Biochemist: Which surface of the target does this nanobody cover? The target is the RNA-binding protein KhpA from Chlamydia trachomatis serovar D.

Its sequence is: MKEFLAYIVKNLVDKPEEVHLKEVQGTNTIIYELTVAKGDIGKIIGKEGRTIKAIRTLLVSVASRDNVKVSLEIMEER

The starting nanobody is: QVQLVESGGGLVQAGGSLRLSCAASGLTSSTKSMAWFRRAPGKEREFVAAILWRSDYAYYADSVKGRFTISRDHAKNTVSLQMNSLRPEDTAVYYCAASYSYVDPDDDPNSPDVYWGQGTRVTVSA

A model of the two together, with the target as the first chain:
Amino acid sequence: MKEFLAYIVKNLVDKPEEVHLKEVQGTNTIIYELTVAKGDIGKIIGKEGRTIKAIRTLLVSVASRDNVKVSLEIMEER
Amino acid sequence: QVQLVESGGGLVQAGGSLRLSCAASGLTSSTKSMAWFRRAPGKEREFVAAILWRSDYAYYADSVKGRFTISRDHAKNTVSLQMNSLRPEDTAVYYCAASYSYVDPDDDPNSPDVYWGQGTRVTVSA
């Protein structure tokens, strides 16, 4: 699942070499902490937020087959 | 407890401008974004604009892009919506929202992780 998400994100952004993905294990939840170049945040969000919604929907669908909750968090800096 | 209070609504002529404000209290470090939605009479609530809380990255519905600007005042925990070139079809009750997630156009009062204000009315006369 981590490799799947990384592949999608790297193909959406202008600077794939700045993509970092960290998997954080919780009790019954996996949190994916995504870092991208600041200029690429818009590529992840997408028009009206529809891209990030699509990515999150796919992750939830894959994780539900194993009864695991998943969340995706973009690691923003000011 | 999260409380959102909208202000700045009113009556304005087509082509005019109006600035809405949303005062937020009780926000936590888990807040990811804030947004404006609107509901015209007889219609479903629709997405207007959102802003990411930390980076200030803003995104908009196509119908308002180029006319509306969402912004926030980091010192006052307020979010604003500057509405220019207003049209009669912009007439609606405008709702402020705060989310522990990334706001999308399908969010509604039943969405978990989203908190809503009571709304402020905007009327745009021809």

Structural biologist: It covers a helix-and-loop surface from Ile41 to Arg56, plus a strand and tail from Leu72 to Arg78. Numbering is sequential along each chain, with no antibody scheme. All the structures and binding outcomes we discuss are computed, not measured.

Biochemist: How does predicted affinity change when binder Ser101 goes to Gln?

Structural biologist: It holds about steady, so the parent sequence, our best so far, stays. Both residues hydrogen-bond from CDR3 to target Arg56. Glutamine also leans against that arginine, without evident benefit.

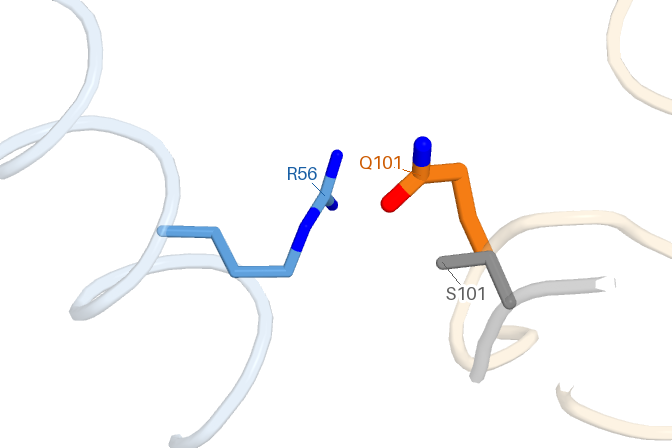
Ser101 to Gln, with the old side chain gray, the new one orange and target Arg56 blue. Each close-up shows one of several predicted models, with close polar atoms joined by dashes; a bond that most other predictions lack is treated as absent in the text.

Biochemist: Where does Pro105 to Ser land relative to the parent sequence?

Structural biologist: Above it in the predictions, so it is carried forward. This CDR3 proline rests against target Arg50. Serine hydrogen-bonds to Arg50, touches target Glu48 and forms a backbone-to-backbone hydrogen bond with it. Proline lacks both a hydroxyl and a backbone NH, which may explain the gain.

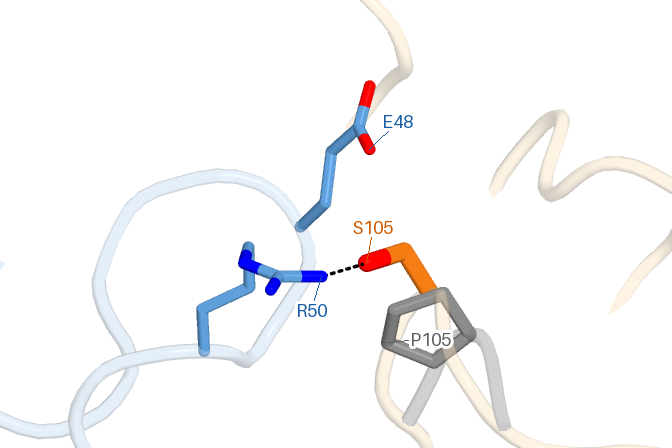
Pro105 to Ser beside target Glu48 and Arg50.

Biochemist: Is Asp104 to Gln harmful or helpful to the complex?

Structural biologist: Harmful, as modelled, so aspartate stays. It lies in CDR3 against target Gly49 and Lys53, forming a salt bridge with the lysine. Glutamine cannot be placed reliably, but losing the negative charge is a plausible cause.

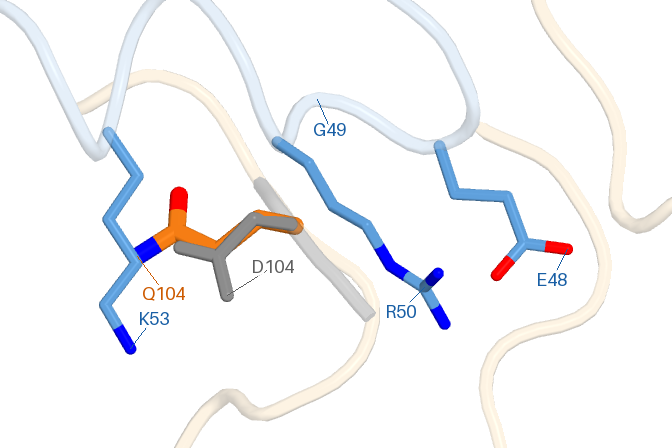
Asp104 to Gln with target Glu48, Gly49, Arg50 and Lys53.

Biochemist: Does the Tyr57 to Phe variant bind more tightly than the parent sequence?

Structural biologist: No, predicted binding is weaker. Either ring in CDR2 covers target Ile41, Gly42 and Ile45, so the local contacts don't explain it. Other contacts shift, with binder Leu52 and Arg54 no longer resting against target Glu76.

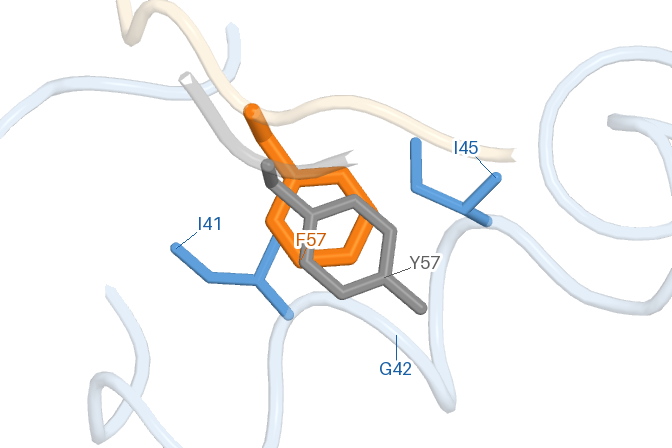
Tyr57 to Phe against target Ile41, Gly42 and Ile45.

Biochemist: What happens to predicted affinity with Lys32 to Arg and Asp56 to Gly together?

Structural biologist: It hardly moves, and neither is kept at this step. Arginine in CDR1 preserves lysine's packing and salt bridge with target Glu73. Position 56, in CDR2, has no lasting target contact either way.

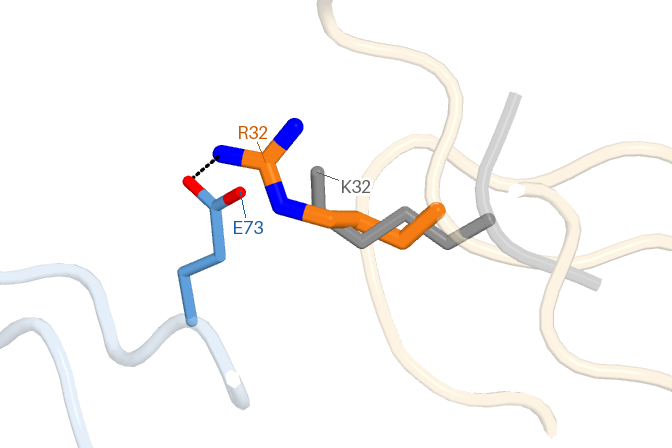
Lys32 to Arg beside target Glu73.

Biochemist: Where does Lys32 to Arg land when paired with Ser33 to Thr?

Structural biologist: Below the parent sequence in the predictions, so the pair is dropped. The Glu73 salt bridge persists, and neither residue at CDR1 position 33 steadily touches the target. Elsewhere, CDR2 loses contacts with target Glu76, and binder Asp107 gains a salt bridge to target Lys53. Neither mutation can be blamed individually.

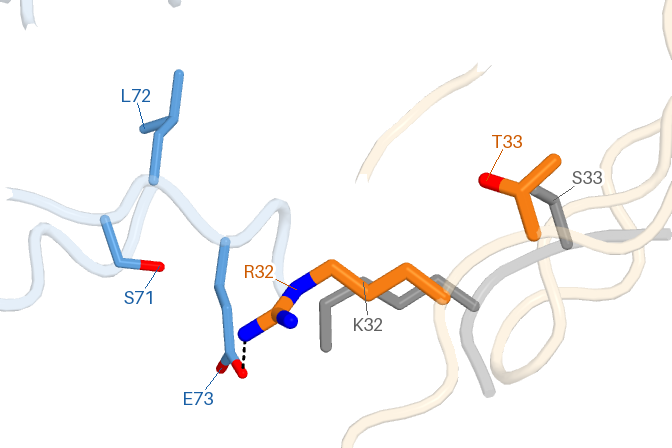
Lys32 to Arg and Ser33 to Thr near target Ser71, Leu72 and Glu73.

Biochemist: Does Lys32 to Arg with Asp107 to Gln help or harm?

Structural biologist: It is predicted to help, and both join the parent sequence. Arg32 keeps the Glu73 salt bridge, though not the packing. Position 107 in CDR3 has no stable target contact before or after. Binder Asp106 loses its salt bridge to Lys53, while framework Asp62 regains a backbone hydrogen bond to target Glu48, bringing like charges close. These changes offer no clear explanation.

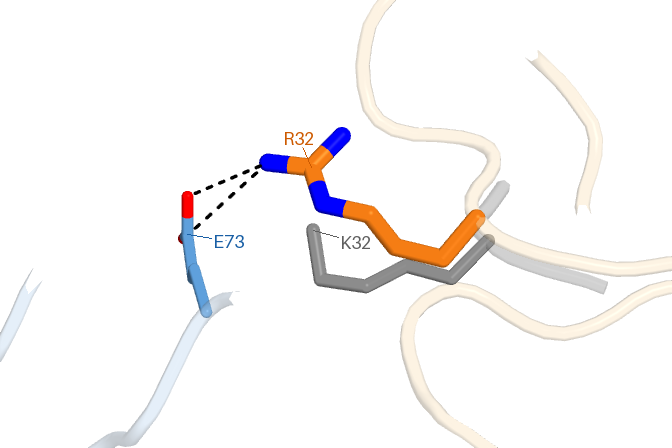
Lys32 to Arg with target Glu73.

Biochemist: On this parent sequence, does Ser33 to Thr tighten binding?

Structural biologist: Yes, predicted binding is tighter, and threonine is kept. Neither residue holds a target contact, so the effect may be indirect, perhaps through the branched side chain settling the loop. This variant differs from the unsuccessful Arg32 and Thr33 pairing only by Gln107, so that glutamine appears helpful in this background.

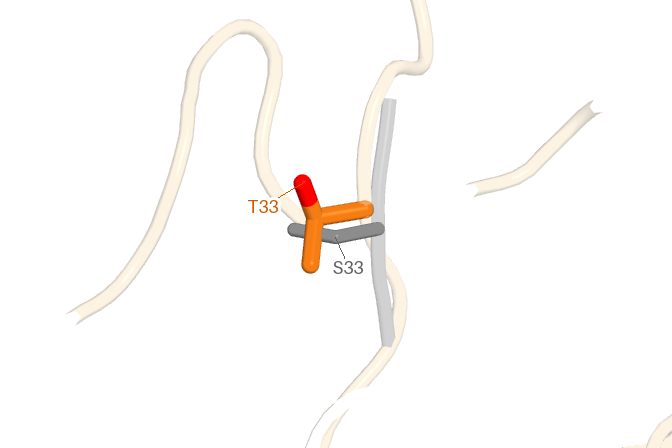
Ser33 to Thr, with no target residue close enough to draw.

Biochemist: How does predicted affinity respond to Tyr100 to Arg plus Ser105 to Pro?

Structural biologist: It stays about level, and the parent sequence stands. Position 100 in CDR3 makes no steady target contact with either residue. Proline touches Glu48 and Arg50 but gives up serine's hydrogen bonds. A new salt bridge from binder Asp106 to Arg50 may compensate, though the two mutations cannot be separated.

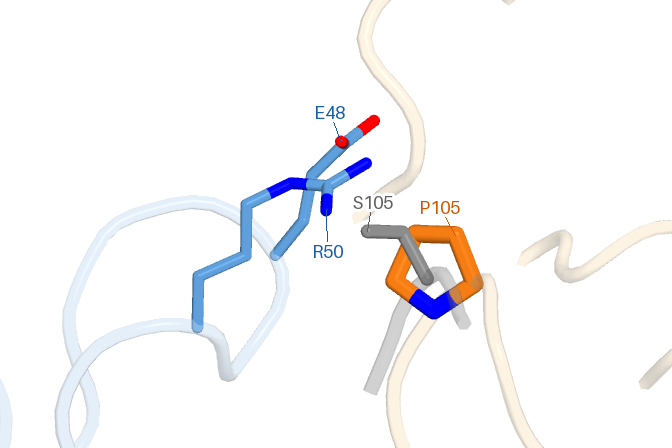
Ser105 to Pro beside target Glu48 and Arg50.

Biochemist: Where does Tyr102 to Phe place against the parent sequence?

Structural biologist: Far below it, as computed. This CDR3 tyrosine nestles against target Ile52, Glu73 and Ile74 and hydrogen-bonds to the Ile74 backbone. Phenylalanine touches Ile52, Leu72 and Ile74 but lacks that bond, and CDR2 loses contacts with Glu76. The hydroxyl seems to anchor the binder on the strand.

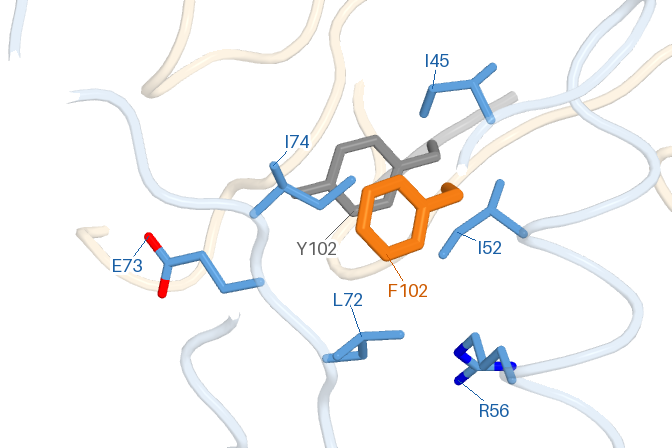
Tyr102 to Phe among target Ile45, Ile52, Arg56, Leu72, Glu73 and Ile74.

Biochemist: Is Tyr102 to Leu helpful or harmful?

Structural biologist: Very harmful in the prediction, so tyrosine stays. Leucine's placement is too uncertain to describe its contacts. It has neither the ring nor the hydroxyl, which fits a need to reach the Ile74 backbone.

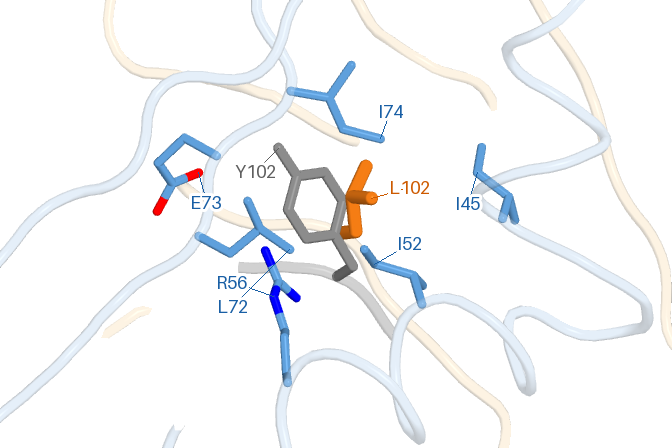
Tyr102 to Leu among target Ile45, Ile52, Arg56, Leu72, Glu73 and Ile74.

Biochemist: Does Asp56 to Gly alone give tighter binding?

Structural biologist: No, modelled binding is essentially unchanged, and it is not adopted. Neither residue engages the target steadily, so there seems little to gain or lose by removing this side chain.

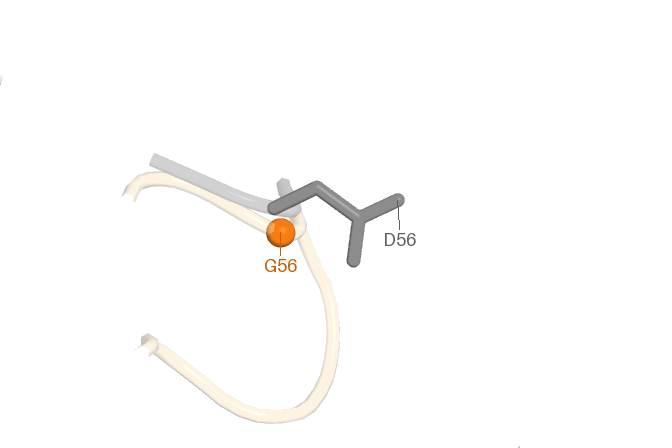
Asp56 to Gly, with no target residue near enough to show.

Biochemist: What does Ser105 to Tyr do to predicted affinity?

Structural biologist: It falls, so serine remains. Tyrosine keeps the backbone bond with Glu48 but loses the packing there, and lies against Arg50 instead of hydrogen-bonding to it. A bulky ring may suit this target loop less well than a small residue.

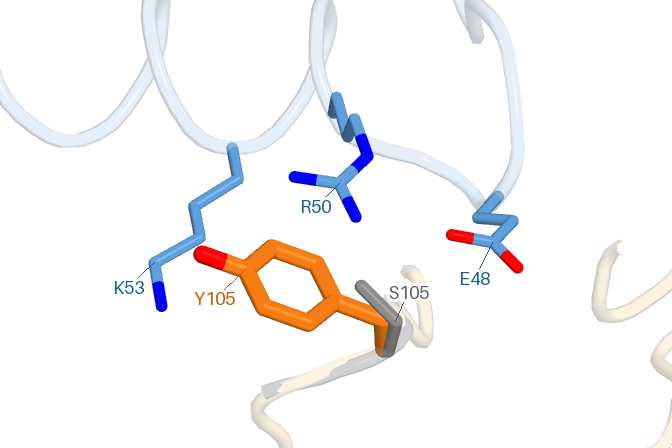
Ser105 to Tyr with target Glu48, Arg50 and Lys53.

Biochemist: Where does Asp106 to Glu land?

Structural biologist: On par with the parent sequence in the predictions, so it is left out. This CDR3 aspartate only grazes target Lys53, whereas the longer glutamate forms a salt bridge. Binder Asp104 already pairs with that lysine, so another partner may add little.

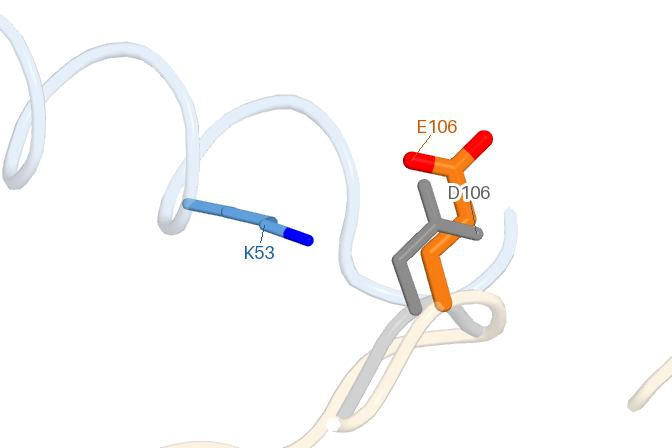
Asp106 to Glu beside target Lys53.

Biochemist: Which design is best overall?

Structural biologist: The one carrying Lys32 to Arg, Ser33 to Thr, Pro105 to Ser and Asp107 to Gln. It is predicted to be far better than the start, with moderate confidence in its modelled interface.

Its sequence is: QVQLVESGGGLVQAGGSLRLSCAASGLTSSTRTMAWFRRAPGKEREFVAAILWRSDYAYYADSVKGRFTISRDHAKNTVSLQMNSLRPEDTAVYYCAASYSYVDSDQDPNSPDVYWGQGTRVTVSA

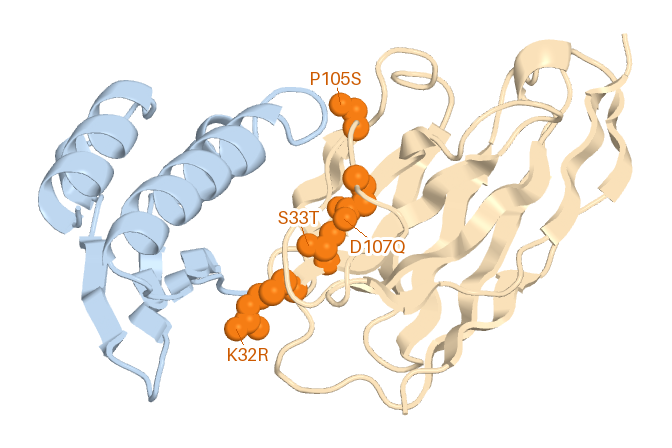
The final complex, with the target pale blue, the binder pale orange and side chains that differ from the start as orange spheres.

Biochemist: So what does this target want from a binder?

Structural biologist: The predictions most strongly favor tyrosine at binder position 102, with its ring against target Ile52 and Ile74 and a hydrogen bond to the strand's backbone. They also favor a negative charge at 104 facing target Lys53, a small hydrogen-bonding residue at 105 beside target Glu48 and Arg50, and tyrosine at 57 over the hydrophobic helix. Lysine or arginine at 32 pairs with target Glu73, while binder Leu52, Arg54 and Ser55 meet target Glu76. Away from the direct contacts, Thr33 is favored alongside Arg32 and Gln107.

The predictions argue against stripping the hydroxyl from either tyrosine, neutralizing Asp104 or placing a large ring at 105. Longer side chains at 101 and 106 add contacts but no expected affinity.